Reading replacements in a nanobody against a Halobaculum protein

The surface this nanobody covers consists of a short helix, an exposed strand edge and the loop that joins them. It belongs to a halobacterial output domain-containing protein from Halobaculum. All structures and binding outcomes described here are computed, and none is measured.

Target sequence, possibly one domain of the protein: MSPNTIHRIVSAVADKKGVPPEQLDPRLGEVVDPDSLTTVFKNTSGYVTFDYDGYTVTVGDDGTVDVERYR

Starting nanobody: EVQLVESGGGLVQPGGSLTLSCAASGFTASDYNNAWYRQAPGKKRELVAGIIGPSLLAYADSVKGRFTISRDNAKNSVYLQMNSLRAEDTAVYYCAALPRRSHLFPEDADYWGQGTLVTVSS

Co-folded model of the target and the binder:
Amino acid sequence: MSPNTIHRIVSAVADKKGVPPEQLDPRLGEVVDPDSLTTVFKNTSGYVTFDYDGYTVTVGDDGTVDVERYR
Amino acid sequence: EVQLVESGGGLVQPGGSLTLSCAASGFTASDYNNAWYRQAPGKKRELVAGIIGPSLLAYADSVKGRFTISRDNAKNSVYLQMNSLRAEDTAVYYCAALPRRSHLFPEDADYWGQGTLVTVSS
């Protein structure tokens, strides 16, 4: 997973909340270890998912980011 | 005495559901990455789903939308909910515990269960 993928996650969640990325709380690194995201996709064919700031984030091994509201 | 014990396998019709359980003893499951693998006859053991750290979930594309991995820390157990089962899901399913900083490769696992057979057949 590239540094651009981390930026895509933060941007997608901020867009869904309707806030600037700097207003996200908690920070992405407090929810997931960014190195784990990078490591998993390097050697795994599939996708990962996690909850972030009231949303479920899904990230494919092609870098695709999907964000859905989690109740 | 460290153990992982799978249960919940069996014979099920296509479209059916099963829940696999993996009870850990002698260690705390949440100190590890946890994963389910499966192996069909004549094939390599493949990742099905994993839990990395506290909350990052990984899934193979082949089970997308059908399988859900979870962990109950109070019961020291890991689960695999399998829905919309297909004939190609037939395999022996293994749970494993892997070091927290490892990849989800089978060769990195510290502990393995004995396996539980899932057969999906008409």

Residues are numbered sequentially along each chain, without an antibody scheme. The binder's CDR2 lies along the strand, with L57 and Y59 making backbone hydrogen bonds to target T49 and Y47. CDR3 reaches target T39 in the helix and N43 in the loop. All replacements are in the binder, and each candidate is built on and compared with the incumbent, the best design so far.

The first candidate is H103T + F105Q, in CDR3, where H103 rests on target T39 and F105 on target N43. The calculation is indifferent, and the starting design remains the incumbent. T103 only grazes target T39, as Q105 does target N43 and T44, which suggests that the two rings contribute little.

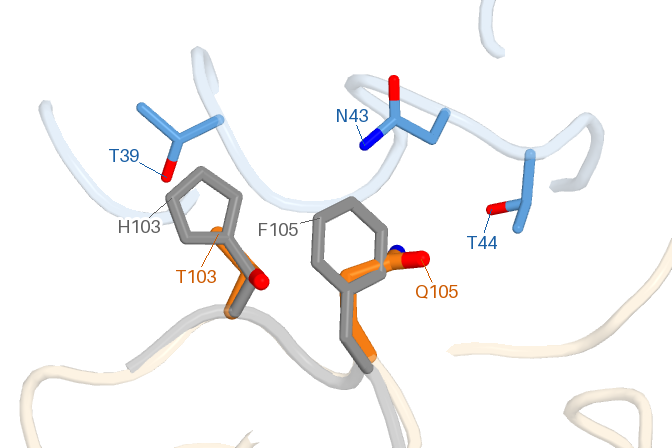
H103T + F105Q beside target T39, N43 and T44, with old side chains in gray, new ones in orange and target residues in blue. Here and below, any dashes link polar atoms that lie close in one sampled model; the discussion ignores those that don't recur across predictions.

L57H + A58W changes CDR2. L57 lies against target T49, while A58 just reaches target V40, Y47 and V48. The pair is neither favored nor disfavored and is set aside. W58 spreads over target V40, F41, T44, G46 and V48, and H57 keeps the backbone bond, but neither H57 nor binder Y59 packs against target T49. The gains and losses may cancel.

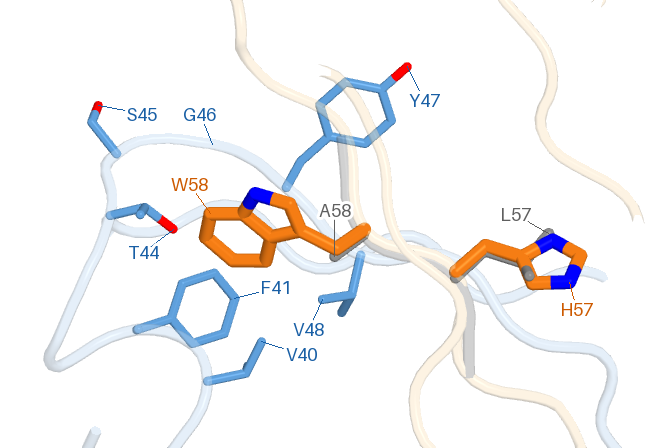
L57H + A58W with target V40, F41 and T44 through V48.

H103S alone removes the ring that leans on target T39. The calculation shows no preference, so histidine stays. Serine merely brushes target T39 and V40, again implying that the ring's packing is worth little in this design.

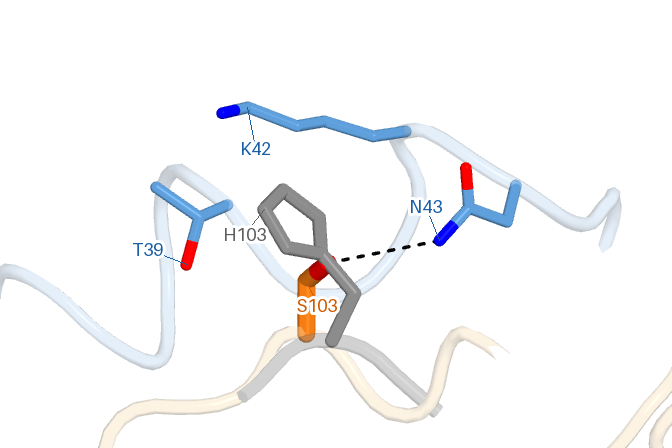
H103S near target T39, K42 and N43.

S55N + F105H alters both loops. S55 lightly touches target V31, T49 and F50, and F105 covers target N43. This candidate is favored by the calculation and becomes the incumbent. N55 hydrogen bonds to the backbone of target D51, while H105 has only faint contact with target N43. The longer reach of the amide is a plausible cause, though the two replacements cannot be credited separately.

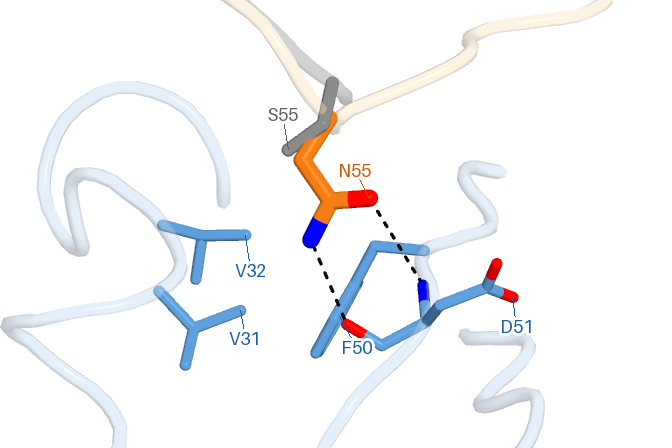
S55N among target V31, V32, F50 and D51.

N55I + R101S replaces the asparagine bonded to target D51 and a CDR3 arginine with no lasting target contact. The result is a draw, and neither is kept. I55 settles against target V31, V32 and F50, while S101 makes no stable contact. Binder L47, D61 and H103 gain contacts with target F41, S45 and D35, respectively, but binder I52 loses its packing on target V40. One set of interactions seems to substitute for another.

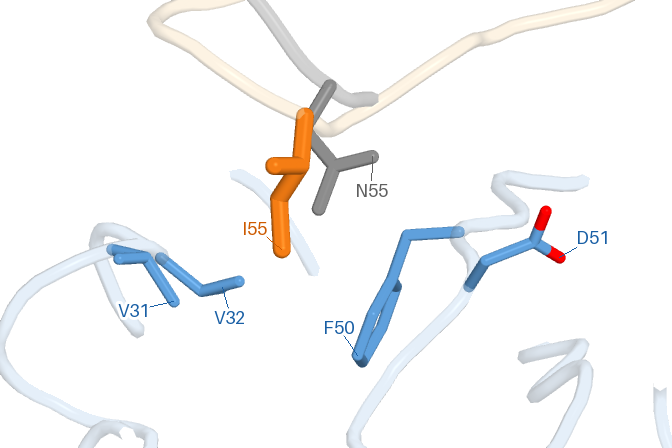
N55I with target V31, V32, F50 and D51.

R101G + H105D changes the same unengaged arginine and the histidine that skims target N43. The calculation favors the pair, and both are carried forward. G101 has no steady partner, but D105 packs against target N43 and hydrogen bonds to both its backbone and its side chain. Binder L47, in the framework, now meets target F41 and T44. Binder N55 moves its bond from target D51 to the backbone of target V31, and binder D61 lets go of target S45. A carboxylate suits the NH donors of an asparagine, which may explain the gain, although a more flexible loop with glycine could also contribute.

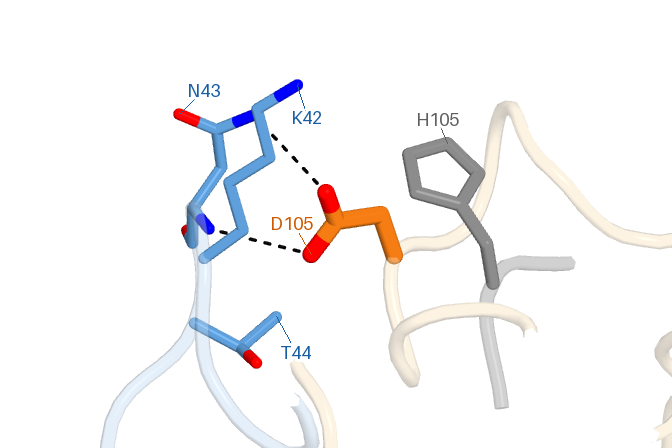
H105D beside target K42, N43 and T44.

Y59W enlarges a CDR2 residue that packs against target Y47 and pairs with its backbone. Neither version is favored, so tyrosine stays. W59 preserves both interactions and adds a hydrogen bond to target T49, while binder A58 loses its packing on target F41, perhaps offsetting the new bond.

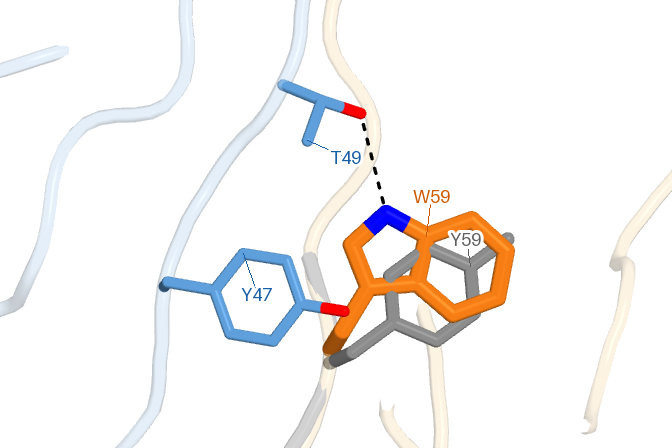
Y59W with target Y47 and T49.

H103S is tried on the present incumbent, where H103 lies against target T39 and K42 and hydrogen bonds to the T39 backbone. It is favored by the calculation and is retained. S103 only grazes target T39, V40 and K42, so the contacts do not explain the gain. A small residue may let the loop, which now carries G101 and D105, sit more comfortably. The same replacement makes no difference in the starting design, suggesting that its value depends on the surrounding sequence.

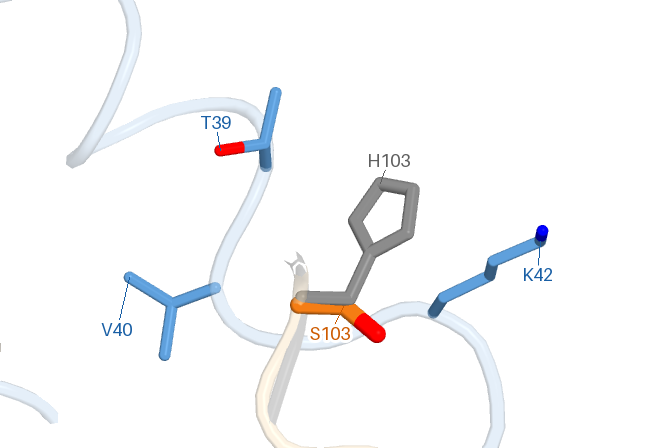
H103S near target T39, V40 and K42.

S103I puts a branched hydrophobic side chain where serine lightly touches target T39, V40 and K42. The calculation strongly disfavors it, and serine stays. I103 packs against all three, but binder L104 loses its backbone hydrogen bond to target V40, and binder L47 and A58 come away from target F41. Isoleucine probably gains its local contacts by pushing the rest of the interface out of position.

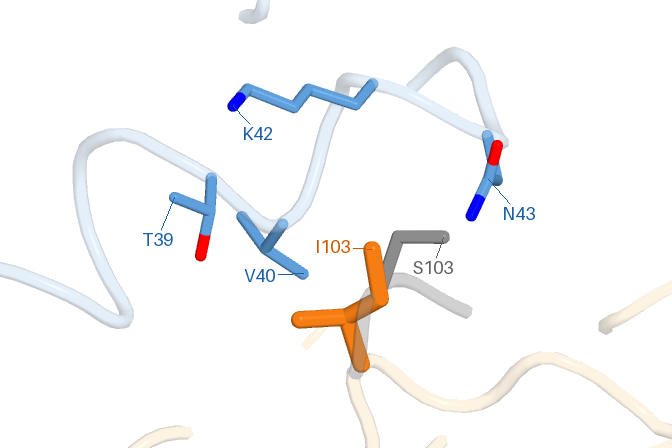
S103I with target T39, V40, K42 and N43.

D105K reverses the charge of the residue bonded to the backbone and side chain of target N43. This candidate is heavily disfavored and is dropped. K105 still lies against N43 but makes no hydrogen bond to it. The bond from binder L104 to target V40 disappears too, as does the packing of binder L47 and A58 on target F41. Lysine's side chain cannot accept hydrogen bonds, so the loop likely loses an anchor.

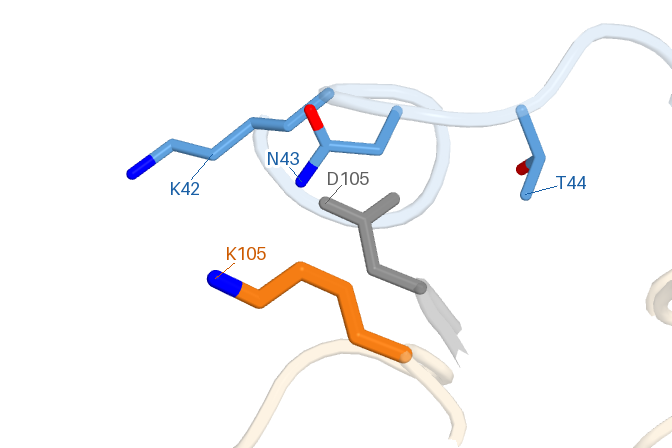
D105K beside target K42, N43 and T44.

I52R + L57R introduces charges into CDR2, where I52 rests on target V40 and L57 on target T49. The pair is disfavored by the calculation, and the incumbent stands. R52 hydrogen bonds to target S36 and T39 and packs against target S36 and V40, while binder N55 gains a bond to target D51. R57 keeps its backbone pairing, but it and binder Y59 lose their packing on target T49. The cost of confining charged groups near a partly nonpolar surface may outweigh the added bonds, though neither arginine is tested alone.

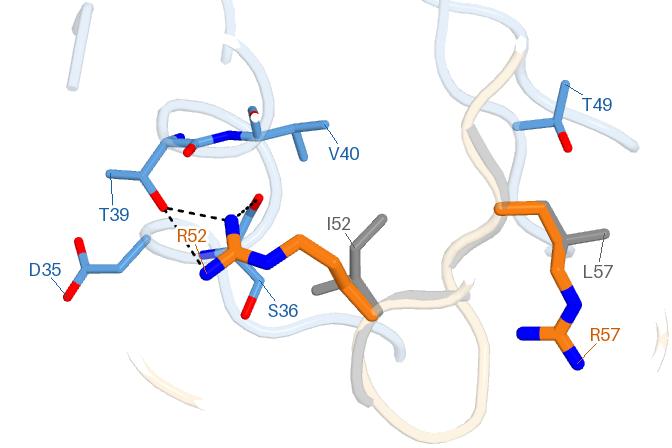
I52R + L57R with target D35, S36, T39, V40 and T49.

I52L + L56V reshapes the isoleucine on target V40 and the leucine seated among target S36, L37, V48 and F50. The calculation rates it level with the incumbent, which stays. L52 reaches target S36 as well as V40, and V56 contacts target V32, L37 and V48. This patch appears to accept different aliphatic shapes.

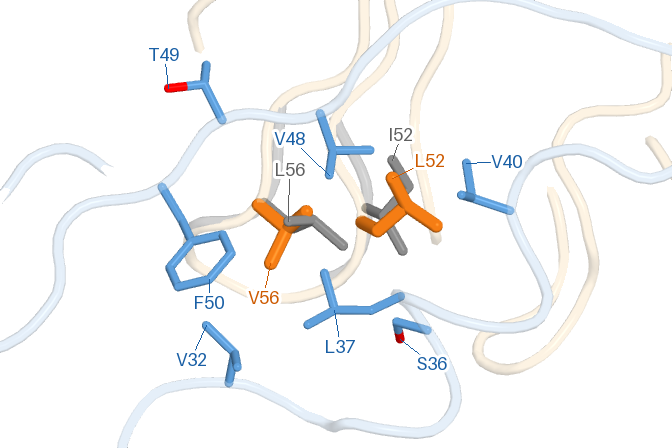
I52L + L56V among target V32, S36, L37, V40, V48 and F50.

N55R lengthens the residue that hydrogen bonds to the backbone of target V31. No preference emerges, and asparagine is kept. R55 lies against V31 without that bond, suggesting that packing can stand in for it here.

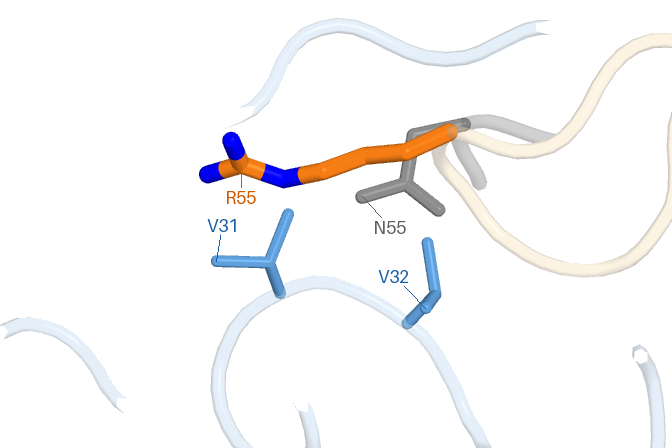
N55R near target V31 and V32.

D105I exchanges the carboxylate bonded to target N43 for a hydrocarbon. The calculation disfavors it by a wide margin, so aspartate remains. I105 touches N43 without hydrogen bonding. Once more, binder L104 loses its bond to target V40, and binder L47 and A58 leave target F41. Because an uncharged residue fares as lysine does, the missing acceptor is a likelier cause than positive charge alone.

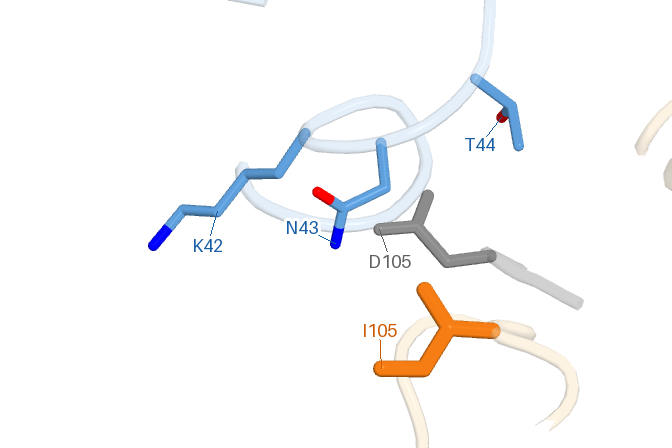
D105I beside target K42, N43 and T44.

L104I + D105F changes neighbors in CDR3. L104 packs against target V40 and pairs with its backbone, while D105 holds target N43. The candidate is strongly disfavored and is discarded. I104 keeps only the packing, and F105 lies on target K42 with no bonds to N43. Binder D61 gains contacts with target S45 and G46, while binder L47 leaves target T44. The lost hydrogen bonds probably matter most, but the share due to L104I is unknown.

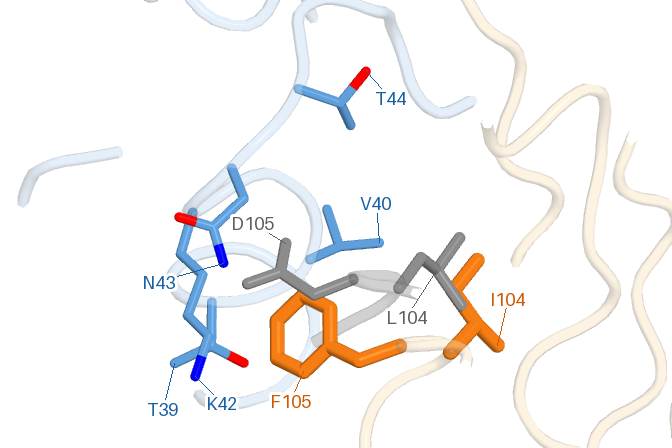
L104I + D105F with target T39, V40, K42, N43 and T44.

L104F + D105Y places aromatic rings at the same positions, which bond to target V40 and N43. The calculation sharply disfavors this pair, leaving the incumbent in place. F104 rests on V40 and Y105 on N43, both without hydrogen bonds, and binder L47 parts from target F41. Tyrosine's hydroxyl, at the end of a long side chain, apparently cannot do the job of a compact carboxylate.

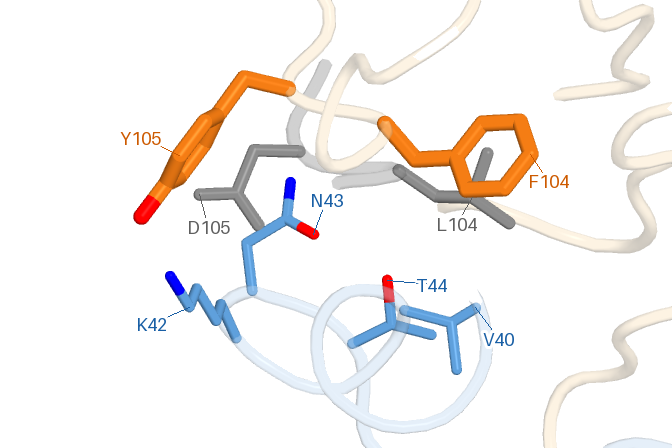
L104F + D105Y with target V40, K42, N43 and T44.

I52V + N55A trims the isoleucine on target V40 and the asparagine bonded to target V31. It is neither favored nor disfavored, and the incumbent is unchanged. V52 only skims target S36 and V40, and A55 just reaches target V31, V32, T49 and F50. Neither of the original contacts seems essential.

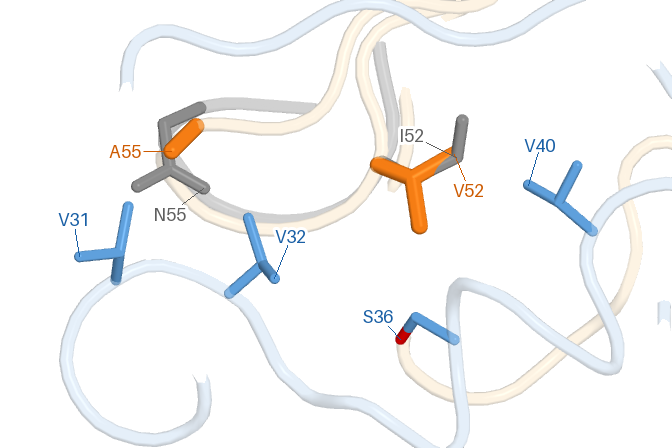
I52V + N55A near target V31, V32, S36 and V40.

The best design of the series carries S55N + R101G + H103S + F105D. The calculation strongly favors it over the start, and its interface is predicted with confidence.

Its sequence: EVQLVESGGGLVQPGGSLTLSCAASGFTASDYNNAWYRQAPGKKRELVAGIIGPNLLAYADSVKGRFTISRDNAKNSVYLQMNSLRAEDTAVYYCAALPRGSSLDPEDADYWGQGTLVTVSS

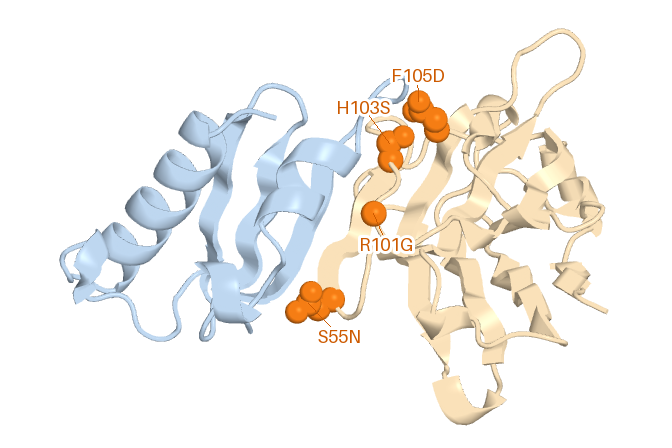
The whole complex, with the target in pale blue, the binder in pale orange and the side chains that differ from the start as orange spheres.

The predictions favor a binder that holds this target at both the strand edge and the end of the helix. In CDR2, binder L57 and Y59 pair with the backbone of target T49 and Y47, and an aliphatic residue at 56 sits against target L37 and V48. Binder L47 and A58 cover target F41, and binder K64 rests on target Y47. In CDR3, the preferred arrangement is a small serine at 103, a leucine at 104 whose backbone bonds to target V40, and an aspartate at 105 accepting hydrogen bonds from target N43.

Binder position 55 tolerates varied chemistry, and 52 accepts several aliphatic side chains. Glycine at 101 is carried along without a separate test. The predictions argue against isoleucine at 103, arginines at 52 and 57 together, and trading the aspartate at 105 for a positive, aliphatic or aromatic residue. Extra local packing is not favored when it costs the hydrogen bonds that hold CDR3 to the target.